Designing a minibinder against a bacterial HTH domain-containing protein

Target sequence: MDLIEEYRWFREHSKDYPICSSELAKAFGVPRTTIRRMINTARSNGSPICSGQMGYYITTDKEEIKNTIQSLRGRISKMEKAITGLETCL

Starting binder sequence: QRRRLIREFKRLMRVALKAMEEGEENELEAMILFVALRNLLKAIQRRRRRGGSSSSSDDDEVERLVKEFMPMRERFMAYLRRRLRRRRRRQ

A model of the two together, with the target as the first chain:
């Protein structure tokens, strides 16, 4: 059995085993903020970690990656609106 | 099905062995994989209770899988602790 084929299989089926940040934090004994930082670093390095309703998973599905990108862009937009609002207080 | 879950668990264990050999660049992916393994094992154990299975060969296989998984998890935890200490020093 080719181990490379098994690893590719996992990346294609990881969405069936989604895991939230609190579950990751508990499993490895680290704060949730550490998990979020690790996720941000991995994504910045090109790891295809996606967020679904049930938690994080890895995928090769470009549609799933696009959905995660859209979610992240929405968060950036909300942060920009918050910054604009605070600027009016200056 | 319980047998499908056992097959999937075996597959994920093979992936985990590969990730541990190569895993320095895939730390978070390895963490996701090991939690997936743990959750799948829990599902297999719950399925055994619910199904009322009388088959001892399936129970023996689950016991073997647990015995294989626990040392592998401990090796991964030791590896992860070393990686987190190195990252802290570089900061």
């Amino acid at each position: 059995m080719d181990l490379i084929e098994e690893y590719r299989w996992f990346r294609e089926h990881s969405k069936d085993y989604p895991i939230c940040s609190s579950e990751l934090a508990k499993a490895f004994g680290v704060p949730r903020t550490t998990i979020r930082r690790m996720i941000n670093t991995a994504r910045s390095n090109g790891s295809p970690i996606c967020s679904g309703q049930m938690g994080y998973y890895i995928t090769t599905d470009k549609e799933e990656i696009k959905n995660t990108i859209q979610s992240l862009r929405g968060r950036i937009s909300k942060m920009e609106k918050a910054i604009t609002g605070l600027e009016t207080c200056l | 099905q319980r047998r499908r879950l056992i097959r999937e668990f075996k597959r994920l264990m093979r992936v985990a062995l590969k990730a541990m050999e190569e895993g320095e660049e895939n730390e978070l992916e390895a963490m996701i994989l090991f939690v997936a393994l743990r959750n799948l094992l829990k599902a297999i154990q719950r399925r055994r209770r619910r199904g009322g299975s009388s088959s001892s060969s399936d129970d023996d296989e689950v016991e073997r899988l647990v015995k294989e998984f626990m040392p592998m998890r401990e090796r991964f935890m030791a590896y992860l602790r070393r990686r987190l200490r190195r990252r802290r020093r570089r900061q």

All structures and binding outcomes here are computed, and none has been tested by experiment.

Trial 1. Problem: How does p.Glu27Ala, in the binder's second helix, affect the starting design? Solution: Predicted binding is reduced. Glu27 rests against target Met38, whereas the alanine variant cannot be placed reliably on the target. The shorter side chain may give up that contact, but the cause is uncertain. The starting design remains the incumbent, the best so far.

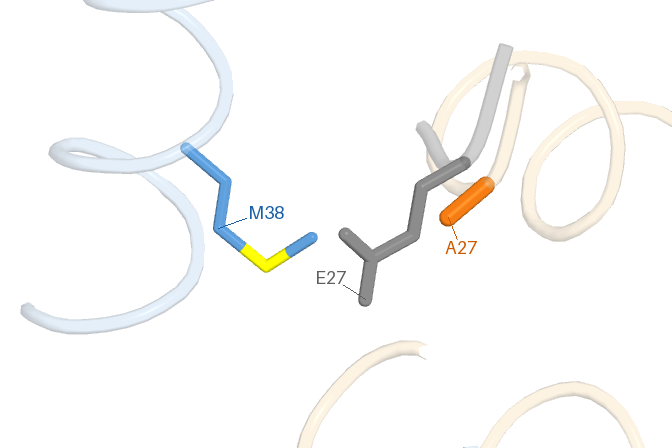
Position 27 in p.Glu27Ala beside target Met38, with the old side chain gray, the new one orange and target residues blue. Each close-up shows one of several predicted models, with close polar atoms joined by dashes; the description keeps to bonds found in a majority of the models.

Trial 2. Problem: What does p.Leu40Ile do, further along that helix? Solution: Predicted binding is essentially unchanged. Both hydrophobic isomers lie against target Tyr17, suggesting that either shape fits. The incumbent stays.

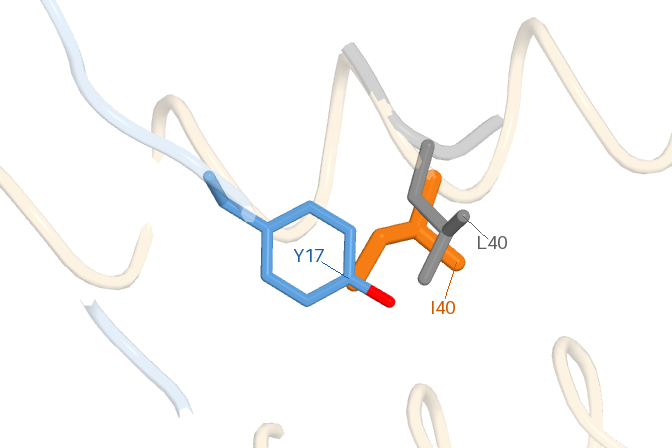
The p.Leu40Ile mutation beside target Tyr17.

Trial 3. Problem: How does p.Leu12Phe/p.Ala36Gln, spanning the first two helices, fare? Solution: It ranks higher and becomes the incumbent. Phe12 keeps leucine's contacts with target Trp9, Phe10 and Tyr17 and adds His13. Ala36 simply touches target Tyr17, while Gln36 also hydrogen-bonds to the backbone of Ser14 and Tyr17 and to the Ser14 side chain. Binder Val35 loses contact with target Glu23. A ring among aromatics and an amide beside backbone groups both make chemical sense, but this trial cannot divide the credit.

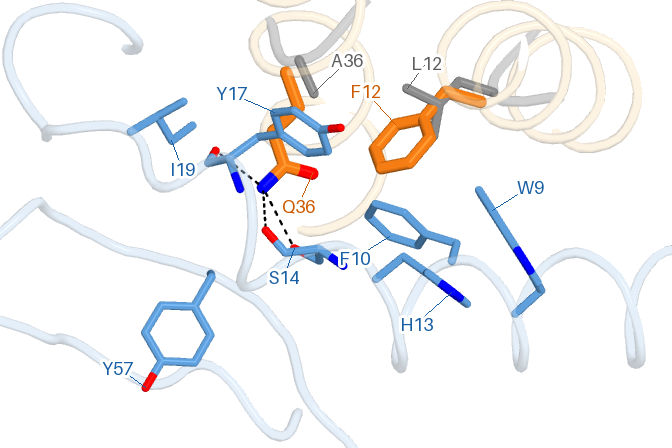
The p.Leu12Phe/p.Ala36Gln mutations with target Trp9, Phe10, His13, Ser14 and Tyr17.

Trial 4. Problem: What follows from p.Glu8Gln/p.Glu29Ile/p.Met31Thr/p.Gln36Phe, in the same two helices? Solution: Predicted binding is greatly reduced, and no dependable complex emerges. In the incumbent, Glu8 touches target Trp9, Glu29 forms a salt bridge with target Arg11 and a hydrogen bond with Ser47, and Met31 meets target Phe28 and Met38. Isoleucine and phenylalanine cannot reproduce the side-chain hydrogen bonds of Glu29 and Gln36, and threonine lacks methionine's reach. Any of these could contribute, and all four mutations are discarded.

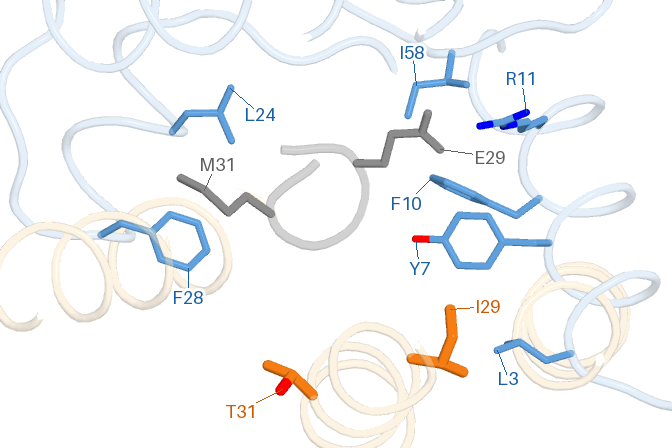
The p.Glu29Ile/p.Met31Thr mutations laid onto the earlier pose, near target Tyr7, Arg11, Phe28 and Ile58.

Trial 5. Problem: What happens with p.Arg11Tyr/p.Val15Trp/p.Glu22Phe/p.Val35Tyr, three in the first helix and one in the second? Solution: The variant ranks far lower and is dropped. Its placement is unreliable, so only the old contacts are informative: binder Arg11 pairs with target Glu6, Val15 sits against Glu6, Tyr7 and Phe10, Glu22 touches Leu3, and Val35 touches Ile19. Crowding by the rings or loss of the salt bridge might be responsible.

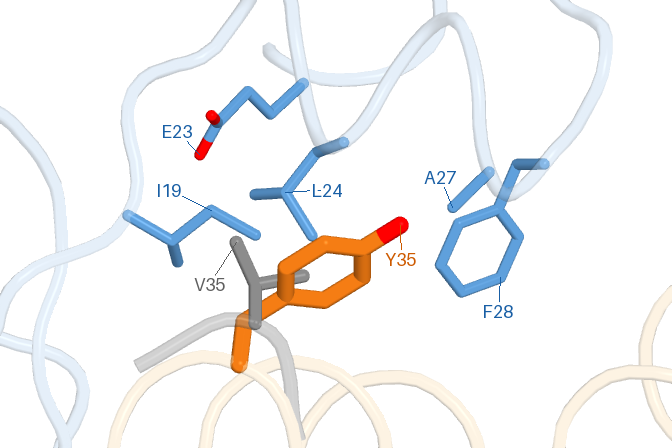
The p.Val35Tyr mutation near target Ile19, Glu23, Leu24, Ala27 and Phe28.

Trial 6. Problem: How does p.Arg11Ala/p.Phe12Met/p.Glu27Asp/p.Leu84Ile, spread over all three helices, compare? Solution: It is a much poorer predicted binder, with no trustworthy binding arrangement. Ala11 cannot pair with target Glu6, and Met12 offers no ring to the target's aromatic patch. The replaced Glu27 only grazes target Met38, which Leu84 also contacts. No single mutation can be blamed, and the incumbent stands.

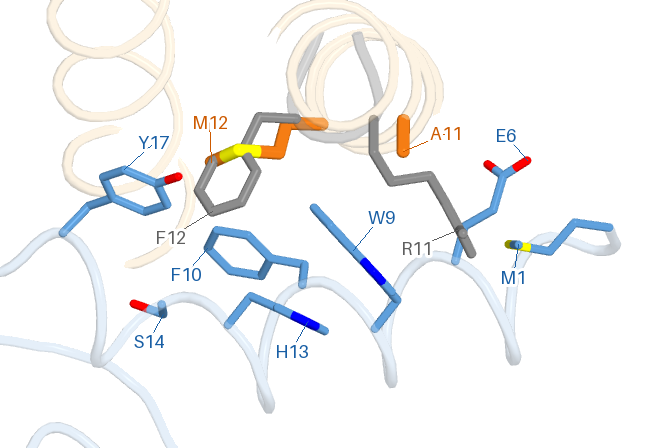
The p.Arg11Ala/p.Phe12Met mutations with target Glu6, Trp9, Phe10, His13 and Tyr17.

Trial 7. Problem: What is the effect of p.Leu28Ile, early in the second helix? Solution: Predicted binding is improved, and the mutation is kept. Ile28 retains target Met38 and Ile39 but trades Ala42 and Ile49 for Ile35. Elsewhere, binder Leu5 gains target Tyr17, and Gln36 replaces Ile32 against target Ile19. Branching nearer the backbone may fit this hydrophobic surface better.

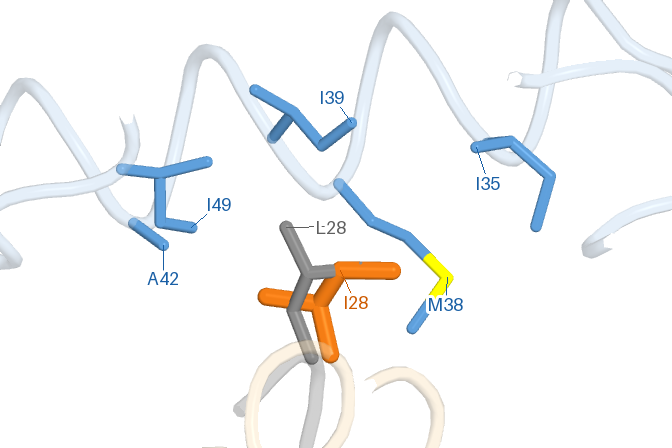
The p.Leu28Ile mutation among target Ile35, Met38, Ile39, Ala42 and Ile49.

Trial 8. Problem: What does p.Arg38Val change in the second helix? Solution: The ranking is about level, so the incumbent stays. Arg38 forms a salt bridge with target Glu23, while Val38 makes no lasting contact, and binder Leu5 leaves target Tyr17. This charge pair appears dispensable, perhaps because water competes for it.

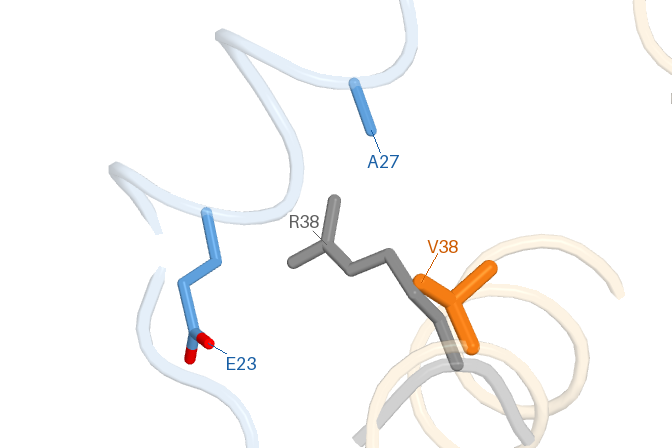
The p.Arg38Val mutation near target Glu23 and Ala27.

Trial 9. Problem: How does p.Arg87Phe, late in the third helix, fare? Solution: It yields a better predicted binder and a new incumbent. Arg87 has no persistent partner, but Phe87 settles against target Arg37, Met38 and Thr41. The ring probably extends the interface by covering the nonpolar parts of these side chains.

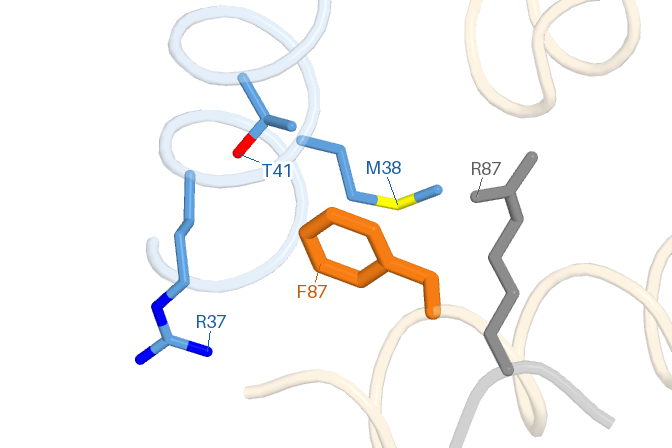
The p.Arg87Phe mutation with target Arg37, Met38 and Thr41, the old binder laid onto the new pose.

Trial 10. Problem: What happens when p.Phe12Leu restores the original first-helix residue? Solution: Predicted binding falls sharply. Leu12 still meets target Trp9 and Phe10 but loses His13 and Tyr17. Binder Glu8 and Leu84 also lose packing, although Arg38 regains its salt bridge to target Glu23. This isolated change shows that phenylalanine matters in the current design, probably by spanning the aromatic patch. Phe12 stays.

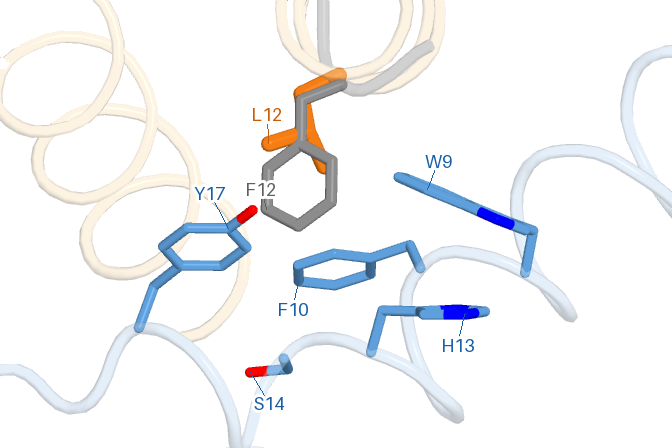
The p.Phe12Leu mutation with target Trp9, Phe10, His13, Ser14 and Tyr17.

Trial 11. Problem: What results from p.Glu8Asp/p.Glu27Ala/p.Leu40Ile/p.Gln45Arg, in the first two helices? Solution: The variant ranks higher, and all four are carried forward. Asp8 adds contact with target Trp9 and, like glutamate, hydrogen-bonds to Tyr17 while lying near the like-charged Asp16. Position 27 still only brushes target Met38, position 40 still meets Tyr17, and neither residue at 45 engages the target. These small differences do not clearly explain the gain. Ala27 was unfavorable alone in trial 1, so its effect seems to depend on context.

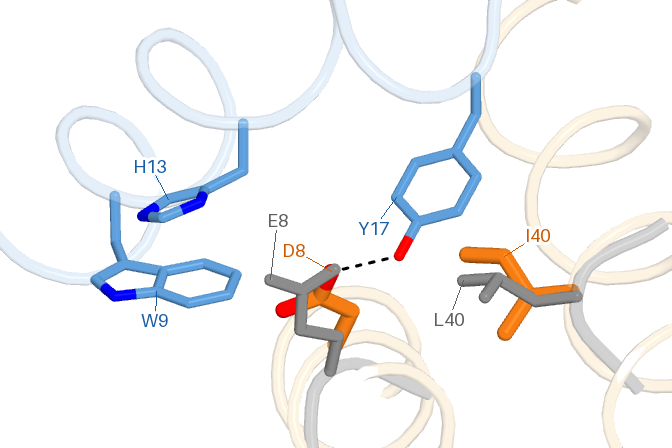
The p.Glu8Asp/p.Leu40Ile mutations near target Trp9, His13 and Tyr17.

Trial 12. Problem: How does p.Leu84Trp affect the third helix's contribution? Solution: Predicted binding is reduced, so Leu84 is retained. Leucine touches target Val30 and Met38, whereas tryptophan finds no stable contact, and binder Phe87 loses target Arg37. The bulky ring may not fit, and new contacts from binder Ile32 and Val35 evidently do not compensate.

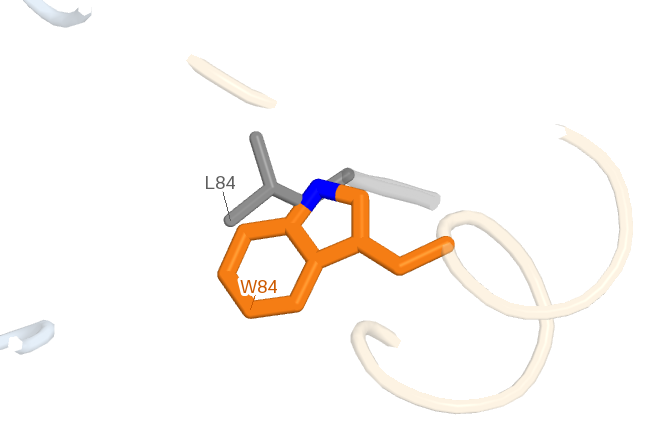
The p.Leu84Trp mutation with the old binder laid onto the new pose and no target residue close enough to draw.

Trial 13. Problem: What does p.Phe87Leu do, one turn further on? Solution: It ranks lower and is set aside. In place of the ring's contacts with target Arg37, Met38 and Thr41, leucine just skims Met38. Binder Leu84 also loses target Val30, among other shifts. Together with trial 9, this suggests that the site rewards a broad ring over a smaller hydrophobic group.

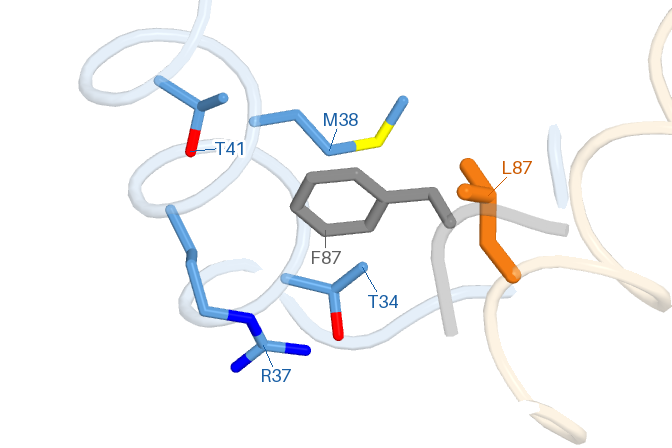
The p.Phe87Leu mutation near target Thr34, Arg37, Met38 and Thr41.

Trial 14. Problem: What comes of p.Lys18Ile in the first helix? Solution: Predicted binding is improved, making this the incumbent. Lys18 touches only target Leu3, while Ile18 also reaches Met1, Glu6 and Tyr7. Binder Asn26 gains a hydrogen bond to target Asn45, though Asp8 and Ile32 lose some packing. A branched hydrophobic side chain probably nestles better against the target's N-terminal end.

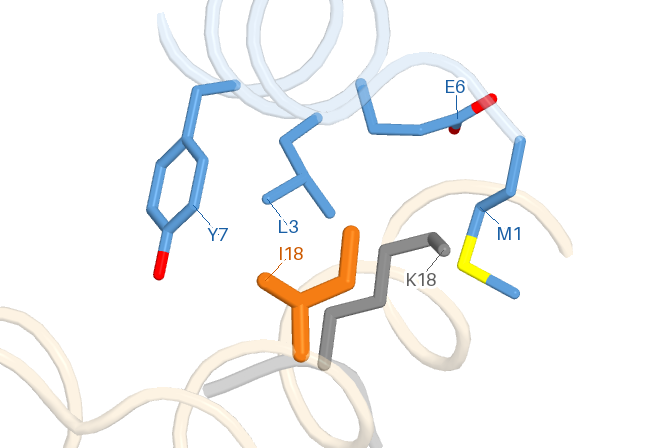
The p.Lys18Ile mutation with target Met1, Leu3, Glu6 and Tyr7.

Trial 15. Problem: How does p.Val15Glu, one turn earlier, compare? Solution: It is a far poorer predicted binder, and Val15 stays. Valine fits against target Glu6, Tyr7 and Phe10, but glutamate holds none of these contacts, and binder Arg11 loses its salt bridge to Glu6. A negative charge is probably unwelcome beside an acid and two aromatic rings.

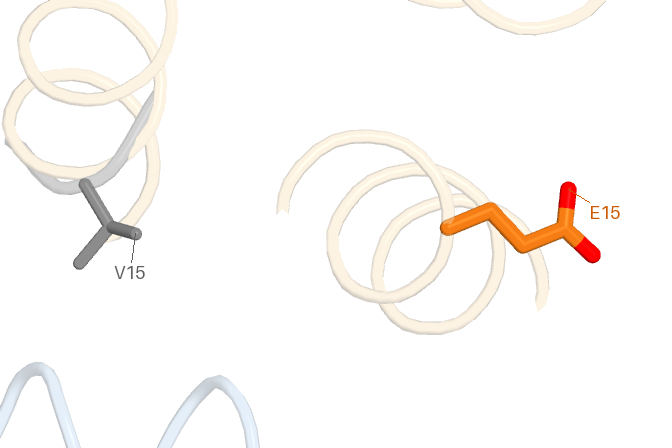
The p.Val15Glu mutation with the old binder laid onto the new pose and no target residue close enough to draw.

Trial 16. Problem: What is the effect of p.Ala19Ile, also in the first helix? Solution: Predicted binding holds roughly steady. Isoleucine turns alanine's glancing contact with target Tyr7 into a fuller one, but binder Glu24 loses its hydrogen bond to that tyrosine. The changes may offset each other, and the incumbent is kept.

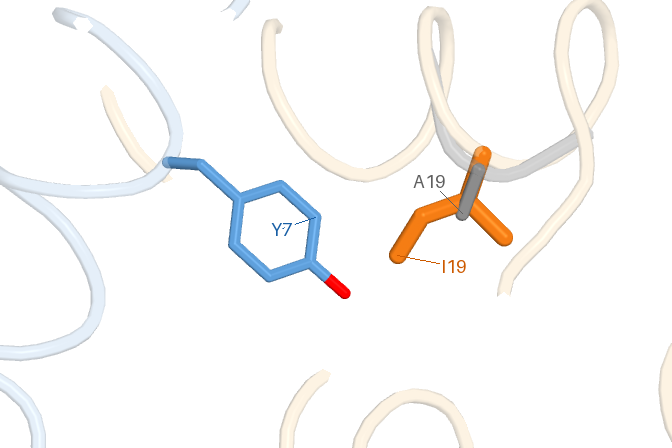
The p.Ala19Ile mutation beside target Tyr7.

Trial 17. Problem: How does p.Ile28Trp fare in the second helix? Solution: The variant ranks lower and is not adopted. Trp28 keeps target Met38 and reaches Ala42 but loses Ile35 and Ile39. In the adjoining binder loop, Asn26 shifts from target Ala42 and Asn45 to Tyr7, and Glu24 loses its hydrogen bond to Tyr7. The ring seems too large for the space isoleucine occupies.

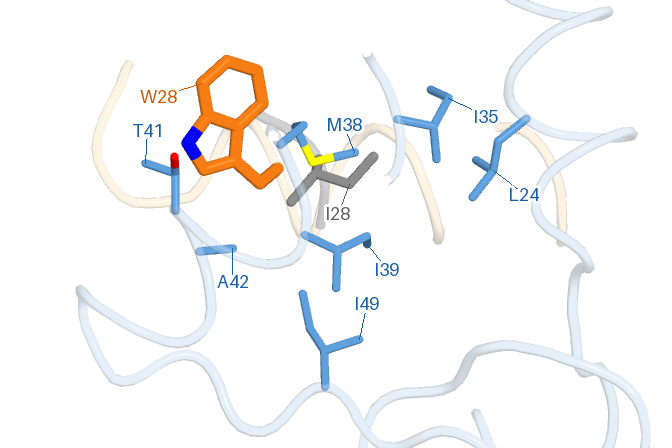
The p.Ile28Trp mutation near target Ile35, Met38, Ile39 and Ala42.

The best design is the incumbent from trial 14, which ranks far above the start and has a confidently predicted interface. It carries p.Glu8Asp/p.Leu12Phe/p.Lys18Ile/p.Glu27Ala/p.Leu28Ile/p.Ala36Gln/p.Leu40Ile/p.Gln45Arg/p.Arg87Phe.

Final binder sequence: QRRRLIRDFKRFMRVALIAMEEGEENAIEAMILFVQLRNILKAIRRRRRRGGSSSSSDDDEVERLVKEFMPMRERFMAYLRRRLRRFRRRQ

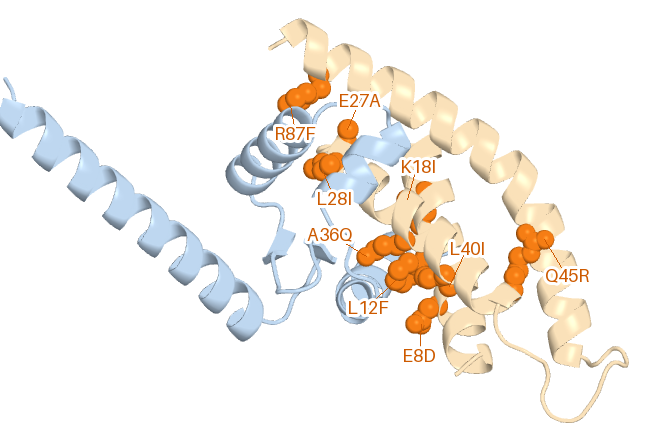
The final complex, with the target pale blue, the binder pale orange and side chains that differ from the start as orange spheres.

Against this target, the predictions favor hydrophobic side chains matched in shape to each site. Binder position 12 prefers phenylalanine against target Phe10, His13 and Tyr17, with valine at 15 and isoleucine at 18 covering the start of the same target helix. Around target Met38, the preferences are isoleucine at 28, leucine at 84 and phenylalanine at 87.

The favored design also keeps polar links from binder Arg11 to target Glu6, Glu29 to target Arg11 and Ser47, and Gln36 to target Ser14 and Tyr17, though none is tested alone. Positions 19, 38 and 40 tolerate the substitutions tried. The predictions argue against glutamate at 15, tryptophan at 28 or 84, and leucine in place of the rings at 12 and 87.